# Fitting a helical minibinder to a CheX-like protein

How does a small binder cover an oily surface with charges along its edge? That is the problem posed by this site on a chemotaxis phosphatase CheX-like domain-containing protein from Bacillaceae. Flexible methionines and flat phenylalanines lie among glutamates, serines and threonines, and burying the nonpolar groups risks stripping water from their polar neighbours.

The target sequence: MTTTTTANQQSKVITHLLNGTNTTMKSIIPVAQNVSKPQLLTEPPIVEYGVLIGITGDIKGKIMLSGDPAVFSGIGGVMFGMAVEGEMLVSFSGELGNMLAGGIATIIVNEGLTTDITAPTVLQGSTKISGYKKAIQLTAGFENLGELDVMFLLDS

The starting binder, 93 residues long: MSERERELRRAYDNGLRRFERVLGPGTEELRRVRAVIEDSLRAVRAGDEPLLDIYEDAADRVYRILGRNYNFREIAEVRLYALEMIYIERAFR

A model of the two together, with the target as the first chain:
Amino acid sequence: MTTTTTANQQSKVITHLLNGTNTTMKSIIPVAQNVSKPQLLTEPPIVEYGVLIGITGDIKGKIMLSGDPAVFSGIGGVMFGMAVEGEMLVSFSGELGNMLAGGIATIIVNEGLTTDITAPTVLQGSTKISGYKKAIQLTAGFENLGELDVMFLLDS
Amino acid sequence: MSERERELRRAYDNGLRRFERVLGPGTEELRRVRAVIEDSLRAVRAGDEPLLDIYEDAADRVYRILGRNYNFREIAEVRLYALEMIYIERAFR
């Protein structure tokens, strides 16, 4: 039954997403970090600041990288060697999100799946996220900087 | 030179090495991207444009150079390094 095979394939794809996220964040963000176990969100998330990126192909949905703007600024500060603030922070956050999504997509393609990502949208202000079937969240704690959440907002 | 200035110069040098790592030494893409960065740094030094406008122009030109042969992560990485260099150039003025 295609539905049964798809459900088993979805479990493998979700595992690749989770492992790929951990690997990619450690690869792109040069800060000591701890990534939580994944959790299924039962209520719509509210995001104060974040980067939303679409995923298409064998995986359909969105990736959201969110957290306090100060955490993004701190990551930028480590990467640039100086403070990243203002409108440049928004540009930095978008590009950081693209690097994360691109790295995850590469890992998924290496597992034999097709996927592509869309241009990022930086969300500012209190935003309630809806319109997905399943939401899975990881939380990454960055030493001396704070936490970021990575949410997979899956269409299926 | 102050401790801060040394940190900024180190970040700048690391950015240049990252361009080579992503694009490969001696490639036409590397040459073209470096020209974009040089144009951008001249604009920063001239002081006539907001940094965001300089960055957005550089980011668009980078995409036009790389979009056929590089994936989104690679393009974003180069654009992030471009942003870093523009920001560093402003700090050294």

Every effect reported here rests on a structure prediction model's score for the interface, so structures and outcomes are computed, not measured.

At the start, the binder's fourth helix supplies most of the contacts. Its Leu80 and Leu83 lie against target Phe80 and Phe92, while its Arg79 forms a salt bridge with target Glu95. Each candidate is built on the current lead, initially the starting design, and compared with it. Swaps always refer to binder positions.

## F72P

Swapping Phe72 for proline leaves the score about level. This residue sits at the beginning of helix 4, and both the old and new rings contact target Ile117. Proline usually disrupts helices but is often tolerated in the first turn, which may explain the indifference. The starting design remains the current lead.

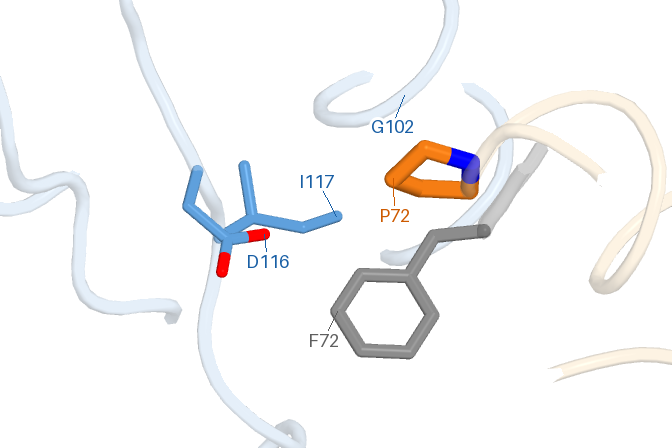
F72P beside target Gly102, Asp116 and Ile117, with the old side chain in gray, the new one in orange and target residues in blue. These views use one predicted model apiece and draw its polar contacts as dashes; the text goes by what most predictions agree on, which may be fewer bonds.

## A76L

With leucine replacing Ala76 in helix 4, the candidate underperforms in silico and is set aside. The alanine's methyl group nestles against target Asn98 and Met99. The leucine variant cannot be placed reliably, so its contacts are unknown, but the helices plausibly approach too closely here to admit a larger side chain.

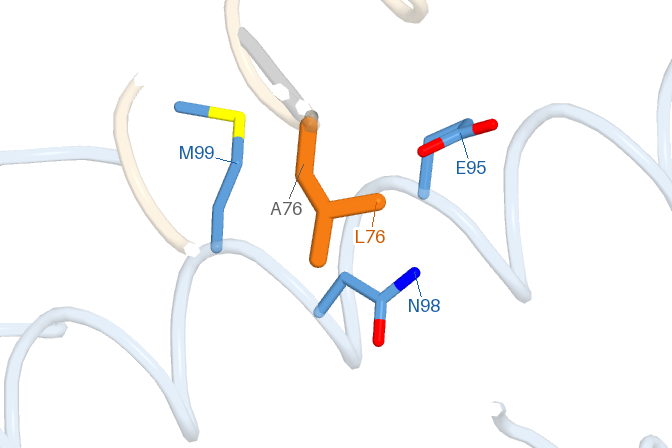
A76L laid onto the earlier design's pose, near target Glu95, Asn98 and Met99.

## I88A

Trimming Ile88 to alanine, late in helix 4, brings a predicted gain. Isoleucine rests against target Met82, whereas alanine only grazes it. Elsewhere, binder Leu80 picks up target Met99, and binder Tyr87 loses its contact with target Met82.

Removing a branched side chain may let the helix settle differently, and alanine also favors helical structure more than isoleucine does. This candidate becomes the current lead.

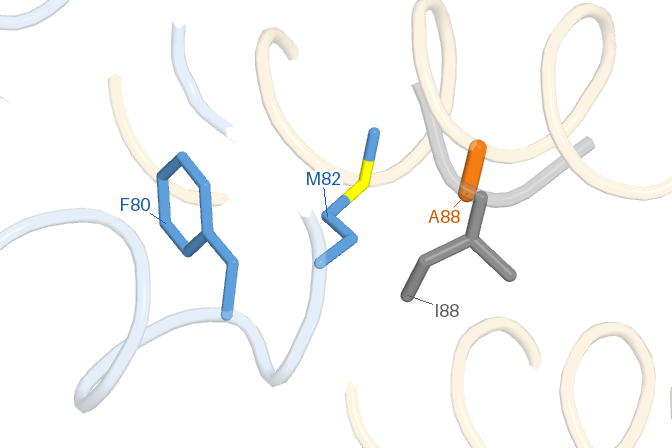
I88A with target Phe80 and Met82.

## R73F

Phenylalanine in place of Arg73, early in helix 4, is inferior by the score. Arginine hydrogen-bonds to target Ser27 and lies across target Gly102 and Gly103. The ring keeps the glycine contacts and adds target Ile28 and Met99, while binder Tyr87 regains target Met82.

The hydrogen bond disappears, however, and the extra nonpolar contact may not make up for losing a polar tip in this partly polar patch. The current lead keeps arginine.

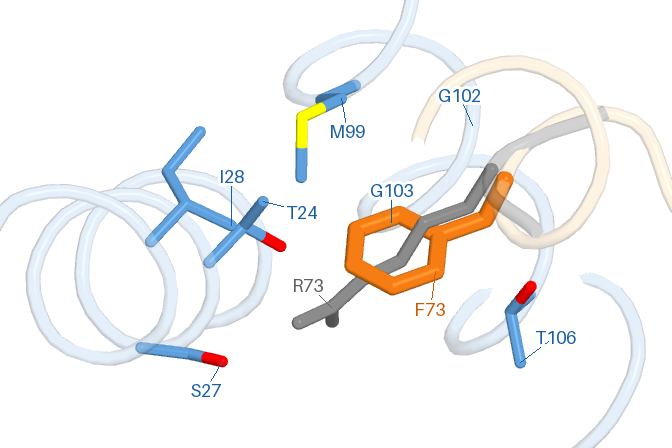
R73F among target Ser27, Ile28, Met99, Gly102 and Gly103.

## N71Q

Lengthening Asn71 to glutamine makes no appreciable difference in silico. From the loop before helix 4, either amide merely brushes target Thr106. The extra methylene apparently reaches nothing useful, and the swap is not kept.

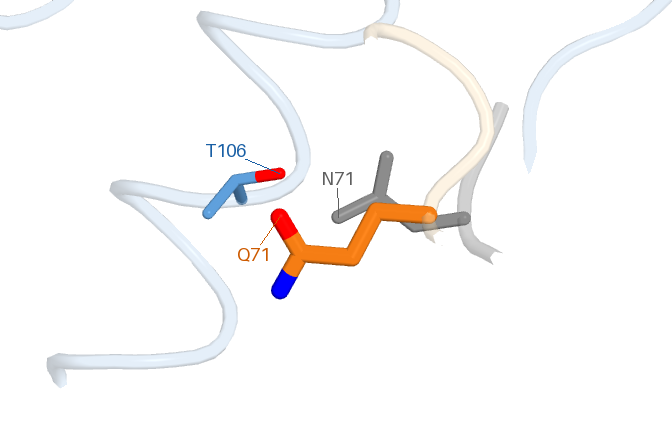
N71Q next to target Thr106.

## F72L+R79N

This candidate changes Phe72 to leucine and Arg79 to asparagine, both in helix 4, and suffers a large predicted loss. In the current lead, Phe72 contacts target Asn98 and Ile117, and Arg79 pairs with target Glu95. The variant's position on the target is too uncertain to yield contacts.

Asparagine is short and neutral, so it cannot replace the salt bridge. That makes R79N the likelier culprit, especially as position 72 tolerates proline, but neither swap is tested alone. Both are dropped.

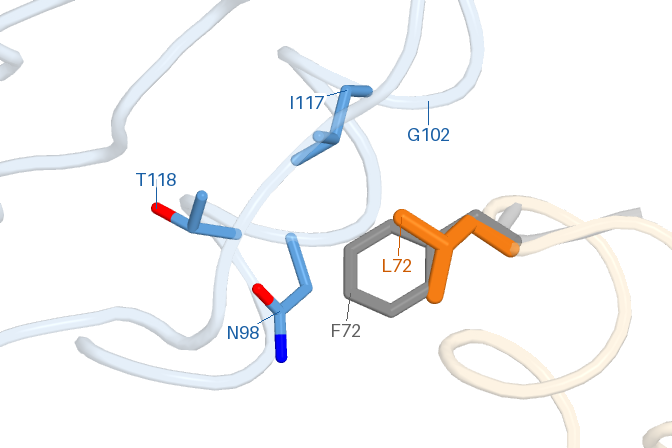
F72L laid onto the earlier design's pose, with target Asn98, Gly102, Ile117 and Thr118.

## L80W

Exchanging Leu80 for tryptophan gives a candidate that is far inferior by the score. From the middle of helix 4, leucine fits among target Phe80, Phe92, Glu95 and Met99. No dependable arrangement emerges for the tryptophan variant. Its broad, rigid indole is probably too big for this hollow, however well it suits the largely nonpolar lining. Leucine stays.

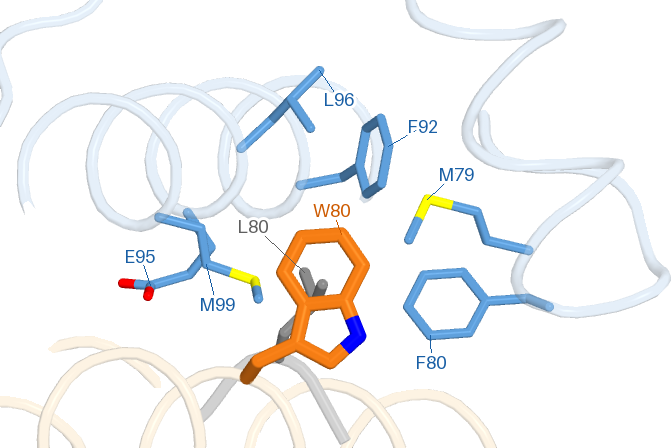
L80W amid target Met79, Phe80, Phe92, Glu95, Leu96 and Met99.

## R73Y+A91V

With tyrosine for Arg73 and valine for Ala91, at opposite ends of helix 4, the candidate outperforms the current lead in silico by a wide margin. Tyrosine gives up arginine's hydrogen bond to target Ser27 and spreads over target Ile28, Met99, Gly102 and Gly103. Glycines have no side chains, so they offer a ring a flat stretch of backbone. Binder Ala91 only skims target Met82, and valine makes no consistent target contact.

Farther away, binder Arg10 now meets target Gly81 and hydrogen-bonds to its backbone, and binder Leu51 gains contact with target Met88.

Phenylalanine at position 73 touches the same residues yet underperforms, so the ring alone is not the explanation. Tyrosine's hydroxyl may suit the partly polar surroundings, or valine may help indirectly, and this pairing cannot separate the two. Both swaps enter the current lead.

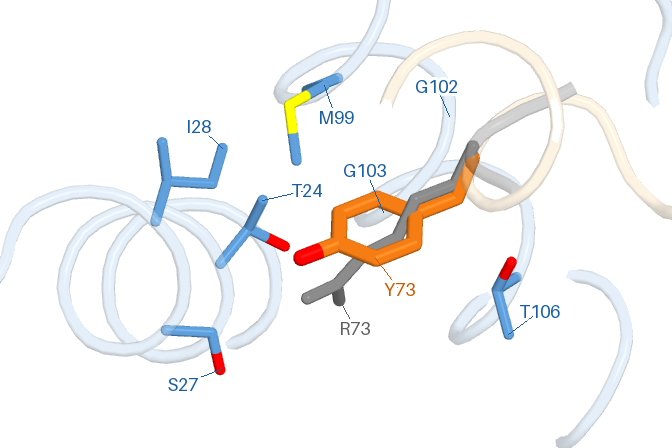
R73Y among target Ser27, Ile28, Met99, Gly102 and Gly103.

## A11I

A predicted loss follows when isoleucine replaces Ala11 in helix 1. Neither residue touches the target consistently, but binder Arg10 loses its contact and hydrogen bond with target Gly81, and binder Phe72 loses target Gly102. The added bulk may nudge the binder's own helices out of position. Alanine is retained.

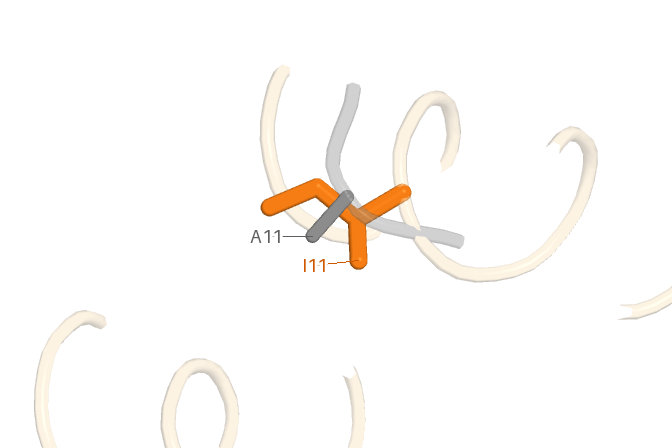
A11I, with no target residue close enough to be drawn.

## E84Q

Converting Glu84 to glutamine in helix 4 proves superior by the score. Both side chains lean on target Phe80, so the contacts alone do not explain the difference. Glutamine has nearly the same shape without the charge, and a neutral amide should cost less than a carboxylate to shield from water beside an aromatic ring. The swap joins the current lead.

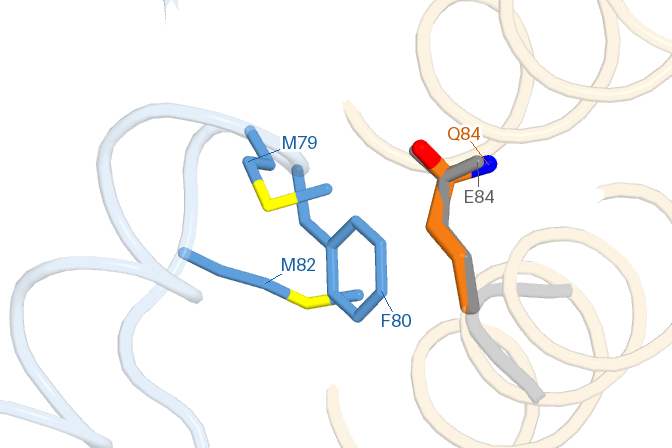
E84Q beside target Met79, Phe80 and Met82.

## L52R+Y73S

Arginine at position 52 in helix 3, combined with serine at position 73 in helix 4, underperforms in silico. Binder Leu52 makes only glancing contact with target Glu87, Met88 and Ser91, while arginine forms a hydrogen bond involving backbone with target Glu87. Serine keeps target Gly102 but loses tyrosine's reach to target Ile28, Met99 and Gly103.

Uncovering that patch is a reasonable explanation, though the arginine could also contribute. Neither swap is carried forward.

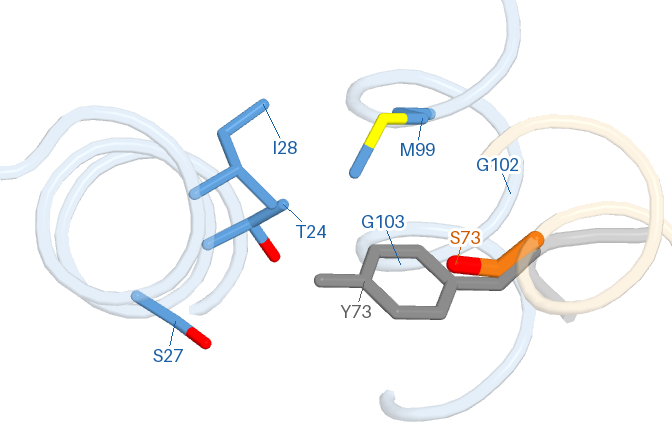
Y73S with target Ser27, Ile28, Met99, Gly102 and Gly103.

## E56D

The score is essentially unmoved when Glu56 in helix 3 shortens to aspartate. The charge is conserved and neither version has a lasting contact with the target, although binder Leu52 gains one with target Glu87. The current lead stands.

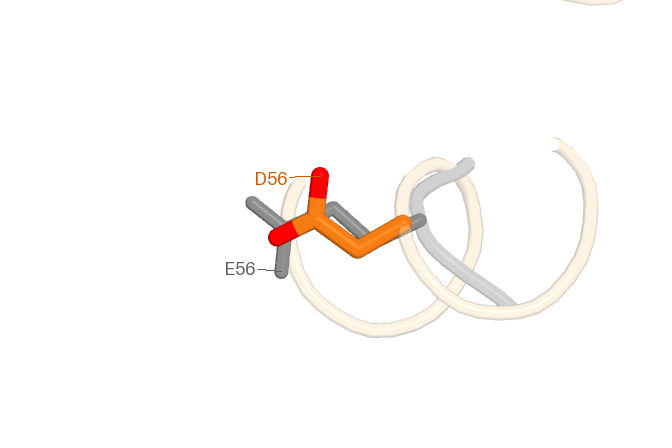
E56D, with no target residue near enough to appear.

## A88G

Reducing Ala88 to glycine produces a large predicted loss. In the current lead, this helix 4 alanine sits against target Met82, which glycine scarcely reaches. Binder Leu83 gains contact with target Phe80, evidently without compensating.

Glycine both removes a methyl group and tends to loosen a helix. Since alanine also outperforms isoleucine, the position seems to call for a small residue that favors helical structure. Alanine stays.

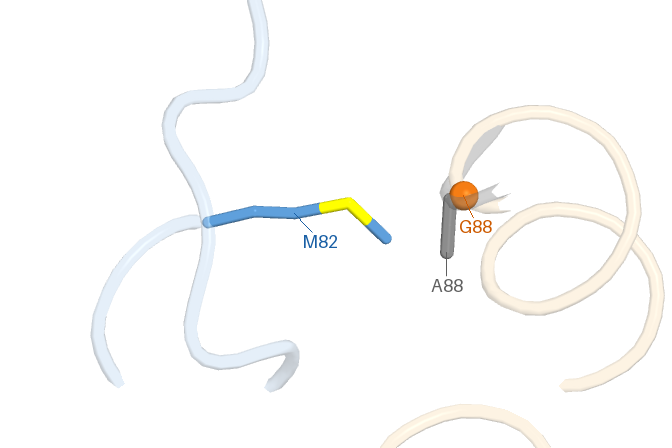
A88G next to target Met82.

## N14G

The candidate with glycine in place of Asn14, in helix 1, is inferior by the score. Asparagine's faint contact with target Met79 fades, and binder Tyr55 loses target Met88. With so little direct contact at stake, a less stable first helix may be the cause. The swap is discarded.

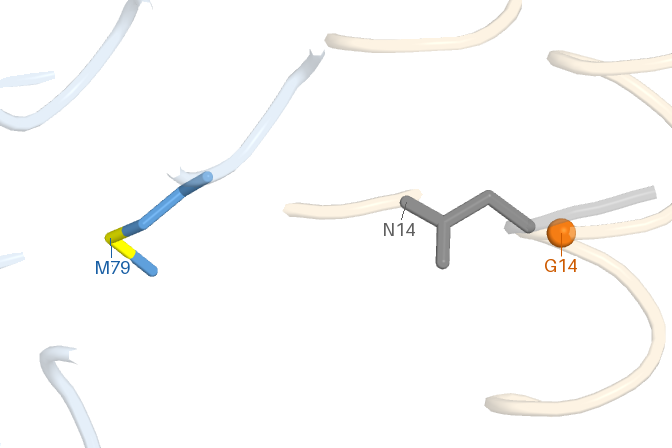
N14G near target Met79.

## Y87E

Replacing Tyr87 with glutamate in helix 4 yields neither a clear predicted gain nor a loss. Tyrosine contacts target Met82, Val84 and Met88 and hydrogen-bonds to the backbone of target Glu85. Glutamate keeps only the methionine contacts. Why this costs so little is not evident from the contacts, and the current lead keeps tyrosine.

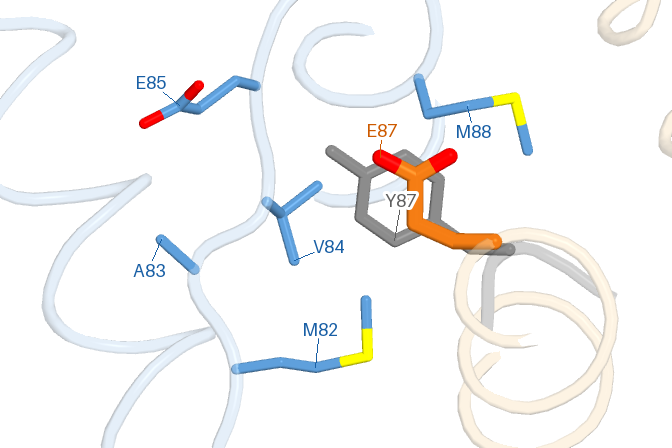
Y87E alongside target Met82, Ala83, Val84, Glu85 and Met88.

## R73Y+E84Q+I88A+A91V

The best design in the series carries these four swaps. It is far superior to the start by the score, and its interface is predicted with confidence.

Its sequence: MSERERELRRAYDNGLRRFERVLGPGTEELRRVRAVIEDSLRAVRAGDEPLLDIYEDAADRVYRILGRNYNFYEIAEVRLYALQMIYAERVFR

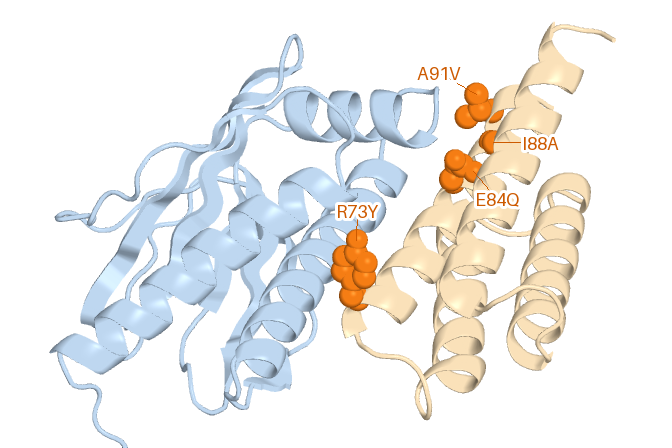
The whole final complex, with the target in pale blue, the binder in pale orange and side chains that differ from the start as orange spheres.

## What this target wants from a binder

The predictions favor a helix with closely fitted nonpolar side chains at its centre. Binder Leu80 and Leu83 together cover target Phe80, Met88, Phe92 and Met99, while little Ala76 sits against target Asn98 and Met99. Alongside them, target Glu95 takes a salt bridge from binder Arg79 and a hydrogen bond from binder Tyr55.

Around that core, they favor neutral glutamine at binder position 84, beside target Phe80, and alanine at 88, beside target Met82. Tyrosine at 73 covers the target's glycine patch, though its predicted gain is seen only together with Val91. Binder positions 56, 71, 72 and 87 each tolerate the single swap tried.

The computed results argue against extra bulk at binder positions 11, 76, 80 and 88, phenylalanine at 73, and glycine at helical positions 14 and 88. More tentatively, since the evidence comes from paired swaps, they also discourage shrinking residue 73 to serine or giving up the salt bridge to target Glu95.